The starting design is a nanobody of 116 residues, directed at a DUF2442 domain-containing protein from Pseudomonadota, and it has no clearly defined position on that target. All structures and binding outcomes here come from computational prediction, and none has been measured in the laboratory.

The target, which may be one domain of the full protein: MREVVHVRRFEKLGAYRLKLQFTDGLAGEWDFSTLASDPRPVTAPFRDPAYFDKVFLDFGALTWPNGFDWSPEALHADMAAAGVLKFETAAA

The starting nanobody: QLQLVESGGGLVQAGGSLRLSCTASGSIYVAGWFRQGPGKEREFVAVIYVSSGDTYYVDSVKGRFTISRDNAKNTLYLQMNSLKSEDTAVYYCAALEADGRWLQYWGKGTRVTVSS

This is the structural model for those sequences.
Amino acid sequence: MREVVHVRRFEKLGAYRLKLQFTDGLAGEWDFSTLASDPRPVTAPFRDPAYFDKVFLDFGALTWPNGFDWSPEALHADMAAAGVLKFETAAA
Amino acid sequence: QLQLVESGGGLVQAGGSLRLSCTASGSIYVAGWFRQGPGKEREFVAVIYVSSGDTYYVDSVKGRFTISRDNAKNTLYLQMNSLKSEDTAVYYCAALEADGRWLQYWGKGTRVTVSS
């Protein structure tokens, strides 16, 4: 059975970048700038970086006002493959 | 207090194999290996989840490294095959404790040197 992970919280770093913390305690930074050049109609608003900054969490998934979302499991797997995940020391 | 003790590091020729071990003194939720090469920042290598057995790897080691766990011994392993000079690093075991406080622990590291 696959481990179920969600985004617990995120921090906006600007320029289509987020710092993500997952429910399994792993964290890392990710660059979403490919959304700005994605040709799909649903991603067209991302050409404006101000639209990207409207991101929120919906049931542990990064979500935007037009309903576009990003699978937290897919995001976790991509970040692991890229080697950017780490156990992060929590501020008390 | 969770303690993690690594072993199995050493000098090996390129193309060779090593198996690293990490023994934990308490309950683990997720555990894995990180490495720090000369002059580099520490980087993710692999993790394994105790309950599900799921694993994740950095792409540069997929197909060559295998993380596994022996539940009876509370020990995780990293089998490293087809070693390359770029795998030279101090390898650290890290784990998230399974007591609900989400505390993380690190081992002292074990050195792996891959010679050409």

Residues are numbered sequentially along each chain, without an antibody numbering scheme. Each round edits the binder and compares the variant with the running best, which is initially the starting design.

## Round 1: position 104

The edit is Q to P at position 104, and it is predicted to strengthen binding. The nanobody now takes up a defined position, with P104 against target F87 and T89. Proline offers a compact nonpolar ring and restricts the backbone, and either property may help beside a phenylalanine. P104 is carried forward.

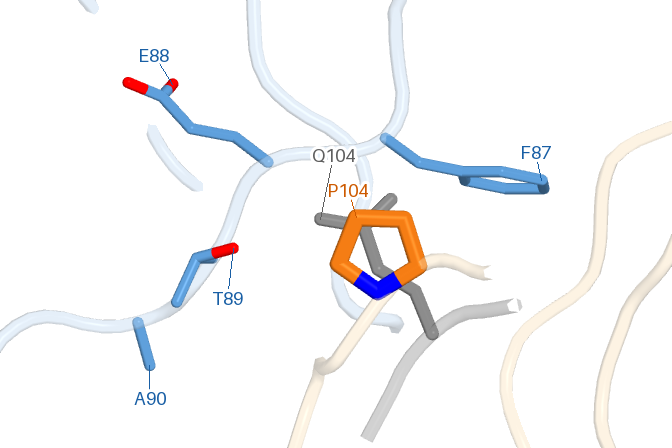
Q to P at position 104, with the old side chain in gray, the new one in orange, and target F87, E88, T89 and A90 in blue. Throughout, dashed lines are the polar contacts of just the one model drawn; only those that persist from model to model count as bonds in the text.

## Round 2: position 95

Changing A to V at position 95 brings a large predicted loss. In the running best, A95 only grazes target F87, and with valine the nanobody cannot be placed reliably. There may be too little room for a branched side chain, so alanine stays.

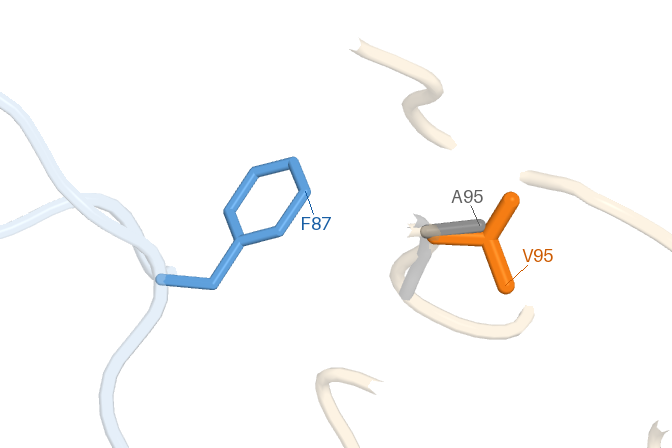
A to V at position 95 near target F87, with the variant overlaid on the pose of the running best.

## Round 3: position 52

With S to H at position 52, predicted affinity is much lower. S52 makes only glancing contact with target R2 and E3, and the histidine variant has no settled position. A ring may be hard to accommodate at this edge of the interface. The edit is dropped.

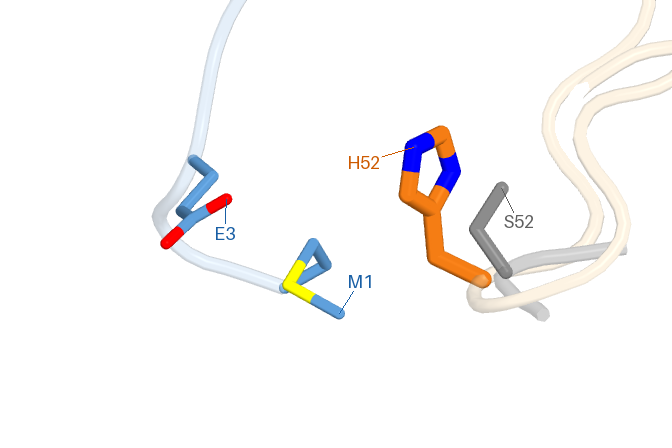
S to H at position 52, beside target M1 and E3.

## Round 4: position 29

The edit Y to K at position 29 is expected to reduce affinity sharply. Y29 hydrogen bonds to target E3 and lies against target D24, whereas lysine gives no dependable complex. A positive charge might seem suited to two acidic neighbours, but it apparently cannot replace the broad, rigid ring. Y29 remains.

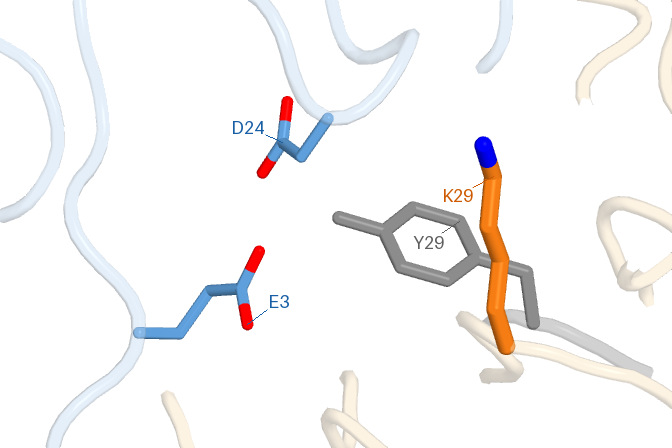
Y to K at position 29, with target E3 and D24.

## Round 5: positions 49 and 53

Two edits come together, Y to F at position 49 and G to A at position 53, and the predicted effect is strongly negative. Y49 rests against target E3 and D24 and hydrogen bonds to D24 and H76, while G53 has no consistent target partner. The variant's placement is uncertain.

Phenylalanine lacks the hydroxyl with which tyrosine forms hydrogen bonds, which is a plausible cause. Replacing glycine can also strain a loop, however, and the two effects cannot be separated here. Neither edit is kept.

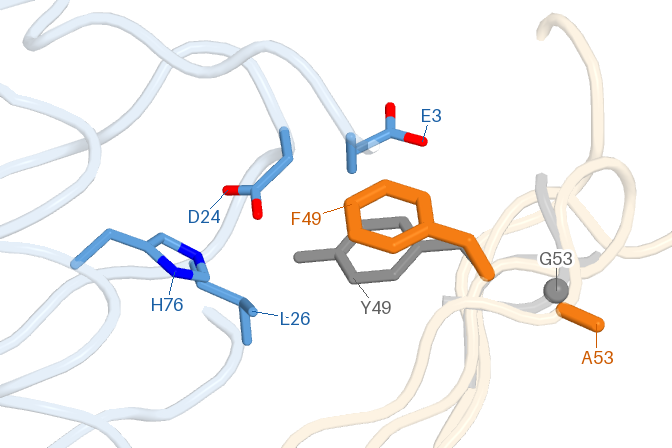
Y to F at position 49 and G to A at position 53, overlaid on the pose of the running best, with target E3, D24, L26 and H76.

## Round 6: position 54

Changing D to A at position 54 is predicted to weaken binding greatly. D54 lies along target R2 and E3 and hydrogen bonds to the backbone of E3. With alanine, no clear binding arrangement emerges, perhaps because a lone methyl group offers too little contact with the target's N-terminal segment. The running best is unchanged.

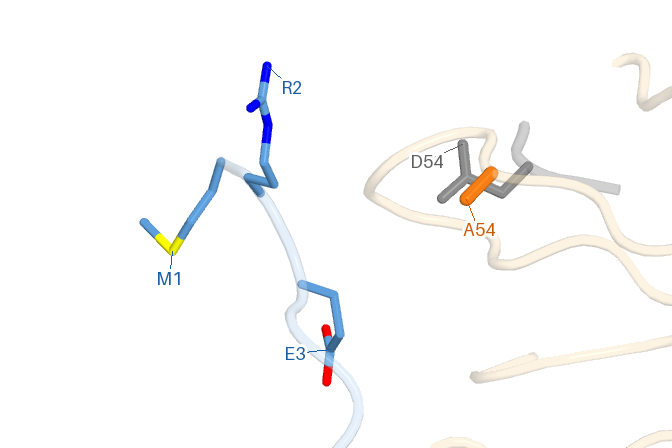
D to A at position 54, next to target M1, R2 and E3.

## Round 7: position 52

A large predicted loss follows from S to T at position 52. Serine brushes target R2 and E3, while threonine leaves the complex poorly defined despite keeping a hydroxyl. Together with the histidine result, this suggests that the position tolerates little extra bulk. Serine is retained.

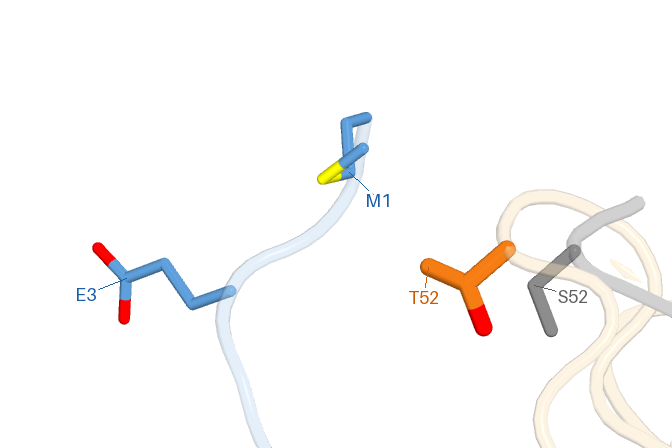
S to T at position 52, with target M1 and E3.

## Round 8: positions 29 and 103

This round pairs Y to R at position 29 with L to Q at position 103, and predicted affinity is far lower. Beforehand, Y29 engages target E3 and D24, and L103 just reaches target T89. Afterwards, the nanobody has no reliable placement. The result resembles that of lysine at position 29, although the glutamine may also contribute. Both edits are discarded.

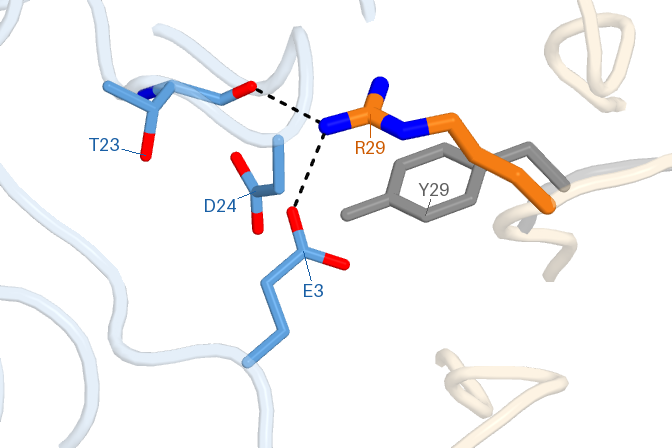
Y to R at position 29, near target E3, T23 and D24.

## Round 9: positions 97 and 102

Together, E to S at position 97 and W to D at position 102 are expected to reduce affinity greatly. E97 has no lasting contact with the target, but W102 spreads across target T23, G25 and A90. The variant does not settle into a defined position. Trading a broad ring for a small charged group is the likelier cause, though neither edit is tested alone. The running best stands.

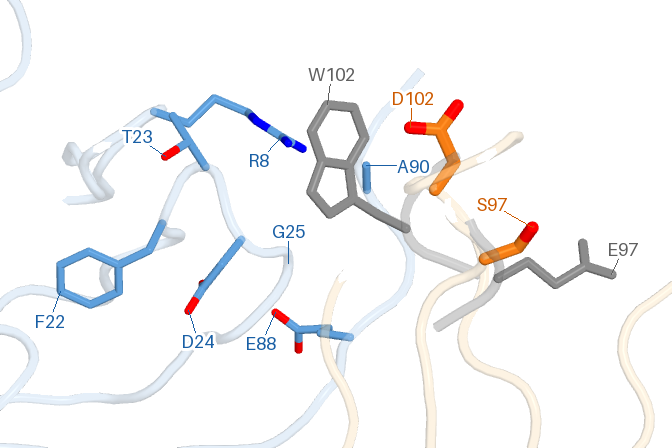
W to D at position 102 and E to S at position 97, with target residues including R8, T23, G25 and A90.

## Round 10: position 96

For L to R at position 96, the predicted effect is strongly negative. L96 sits against target G25 and F87, and with arginine the pose becomes uncertain. A long, charged side chain probably fits poorly where leucine meets a glycine and an aromatic ring. Leucine stays.

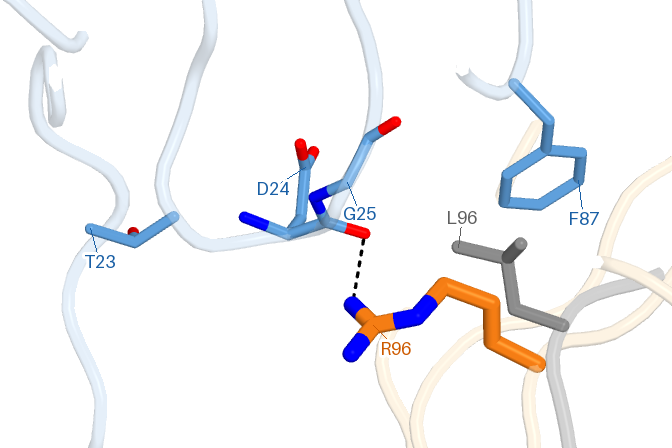
L to R at position 96, with target T23, D24, G25 and F87.

## Round 11: position 50

The edit V to W at position 50 is expected to enhance affinity. Neither residue makes persistent contact with the target, so the contacts do not explain the result. W50 joins P104 in the running best.

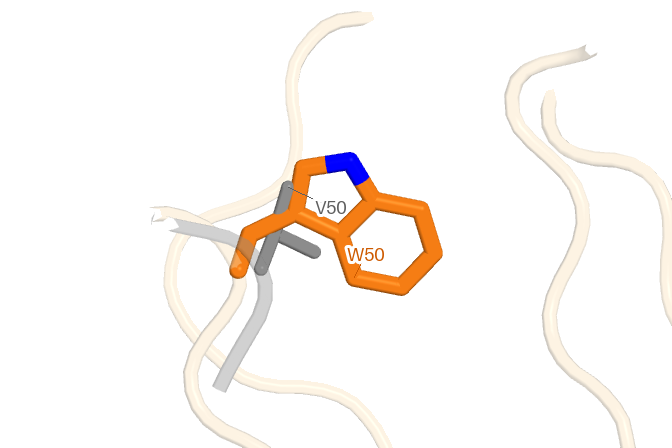
V to W at position 50, with no target residue near enough to be drawn.

## Round 12: position 54

With D to S at position 54, predicted affinity is lower. In the running best, D54 touches target R2 and hydrogen bonds to the backbone of E3. Serine touches both residues but lacks that bond. Elsewhere, binder Y29 no longer rests against target E3, and binder W102 loses contact with target R8. These losses may together outweigh what the small serine supplies, and the edit is dropped.

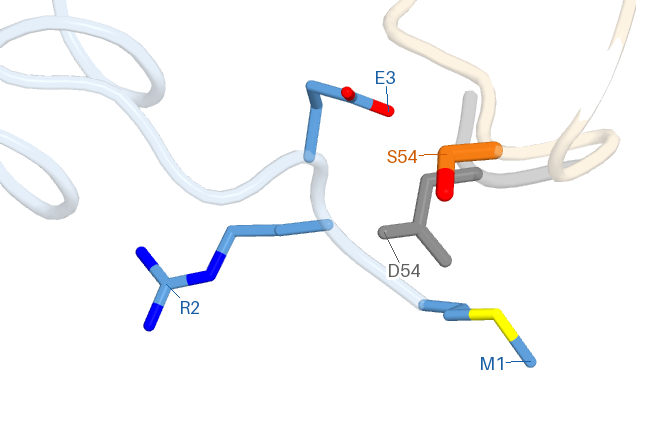
D to S at position 54, beside target M1, R2 and E3.

## Round 13: position 56

Changing Y to Q at position 56 gives a large predicted loss. Y56 lies against H76, A77 and A80 on a target helix, whereas glutamine only skims the same residues. The small alanines probably leave a shallow surface that an aromatic ring covers better than a flexible polar chain. Y56 is retained.

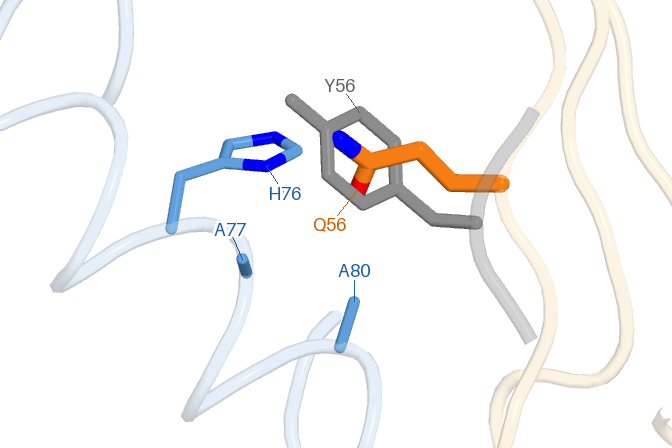
Y to Q at position 56, with target H76, A77 and A80.

## Round 14: position 96

The edit L to I at position 96 is predicted to weaken binding severely. Leucine's contacts with target G25 and F87 give way to an ill-defined complex. Isoleucine is equally large and also nonpolar, but it branches closer to the backbone. Taken with the arginine result, this suggests that leucine's particular shape matters. The edit is not kept.

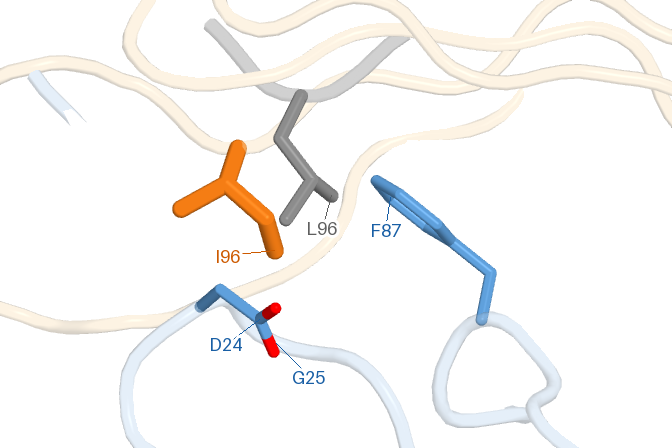
L to I at position 96, near target D24, G25 and F87.

## Round 15: position 49

After Y to R at position 49, predicted affinity is much lower. Tyrosine contacts target E3 and bridges target D24 and H76 through hydrogen bonds, while the arginine variant cannot be positioned with confidence. As at position 29, a positive charge near acidic residues seems a poor substitute for tyrosine's geometry. Y49 stays.

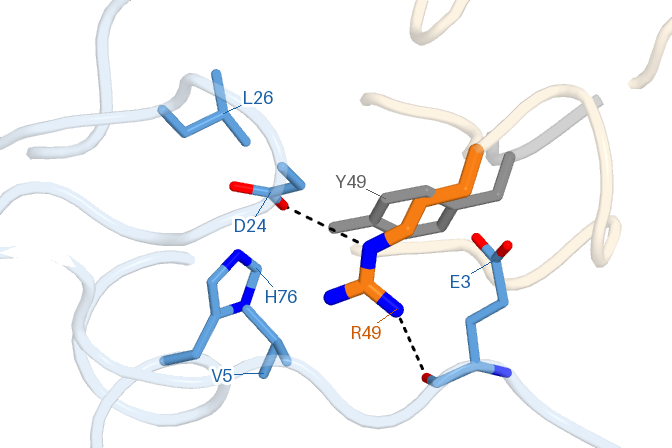
Y to R at position 49, with target E3, V5, D24, L26 and H76.

## Round 16: positions 54 and 100

Combining D to V at position 54 with G to D at position 100 produces a large predicted gain. V54 gives up aspartate's hydrogen bond to the backbone of target E3, but extends its packing from R2 alone to M1, R2 and E3. Position 100 has no regular target contact before or after.

Other contacts shift too. Binder V47 now meets target F87, binder S52 hydrogen bonds to target E3, and binder Y56 reaches target R2. Meanwhile, binder Y29 loses both its hydrogen bond and its packing with target E3, and binder W102 parts from target D24.

Valine may cover the target's N-terminal segment better than the smaller alanine or serine can. D100 could also act indirectly through its loop, so the credit belongs to the pair. Both edits are carried forward.

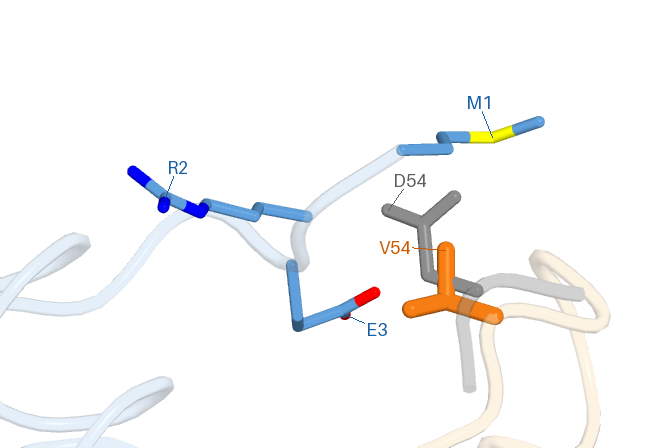
D to V at position 54, with target M1, R2 and E3.

## The design and its target

The best design overall carries W50, V54, D100 and P104. Its predicted affinity is far higher than that of the starting design, and its modelled interface is well defined.

Its sequence: QLQLVESGGGLVQAGGSLRLSCTASGSIYVAGWFRQGPGKEREFVAVIYWSSGVTYYVDSVKGRFTISRDNAKNTLYLQMNSLKSEDTAVYYCAALEADDRWLPYWGKGTRVTVSS

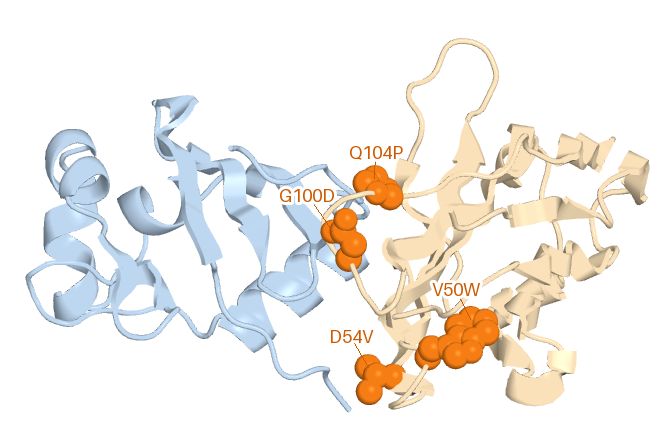
The whole final complex, with the target in pale blue, the binder in pale orange, and side chains that differ from the start as orange spheres.

Around target F87, the predictions favor a nonpolar surface, supplied by binder V30, F34, V47, A94, L96 and P104. Leucine is preferred at position 96 and proline at 104, with a small alanine at 95. Nearby, binder W102 lays a broad ring across target R8, Q21, T23, G25 and A90.

At the acidic patch of target E3 and D24, the predictions favor tyrosines at binder positions 29 and 49, the latter hydrogen bonding to target D24 and H76. Binder Y56 covers the target helix, and binder F44, V58 and D59 add contacts around its end, although these three are untested. Along the target's N-terminus, the favored binder has a small serine at 52 and valine at 54, the latter tested only with aspartate at 100. Tryptophan at 50 is favored without an evident target partner.

The predictions argue against replacing the interface tyrosines with flexible polar or positive side chains, adding bulk at 52 or 95, shrinking 54 to alanine or serine, or changing the shape of 96. Less certainly, they also disfavor a small acidic residue at 102. On this target, close fit and aromatic coverage appear to count for more than simply pairing opposite charges.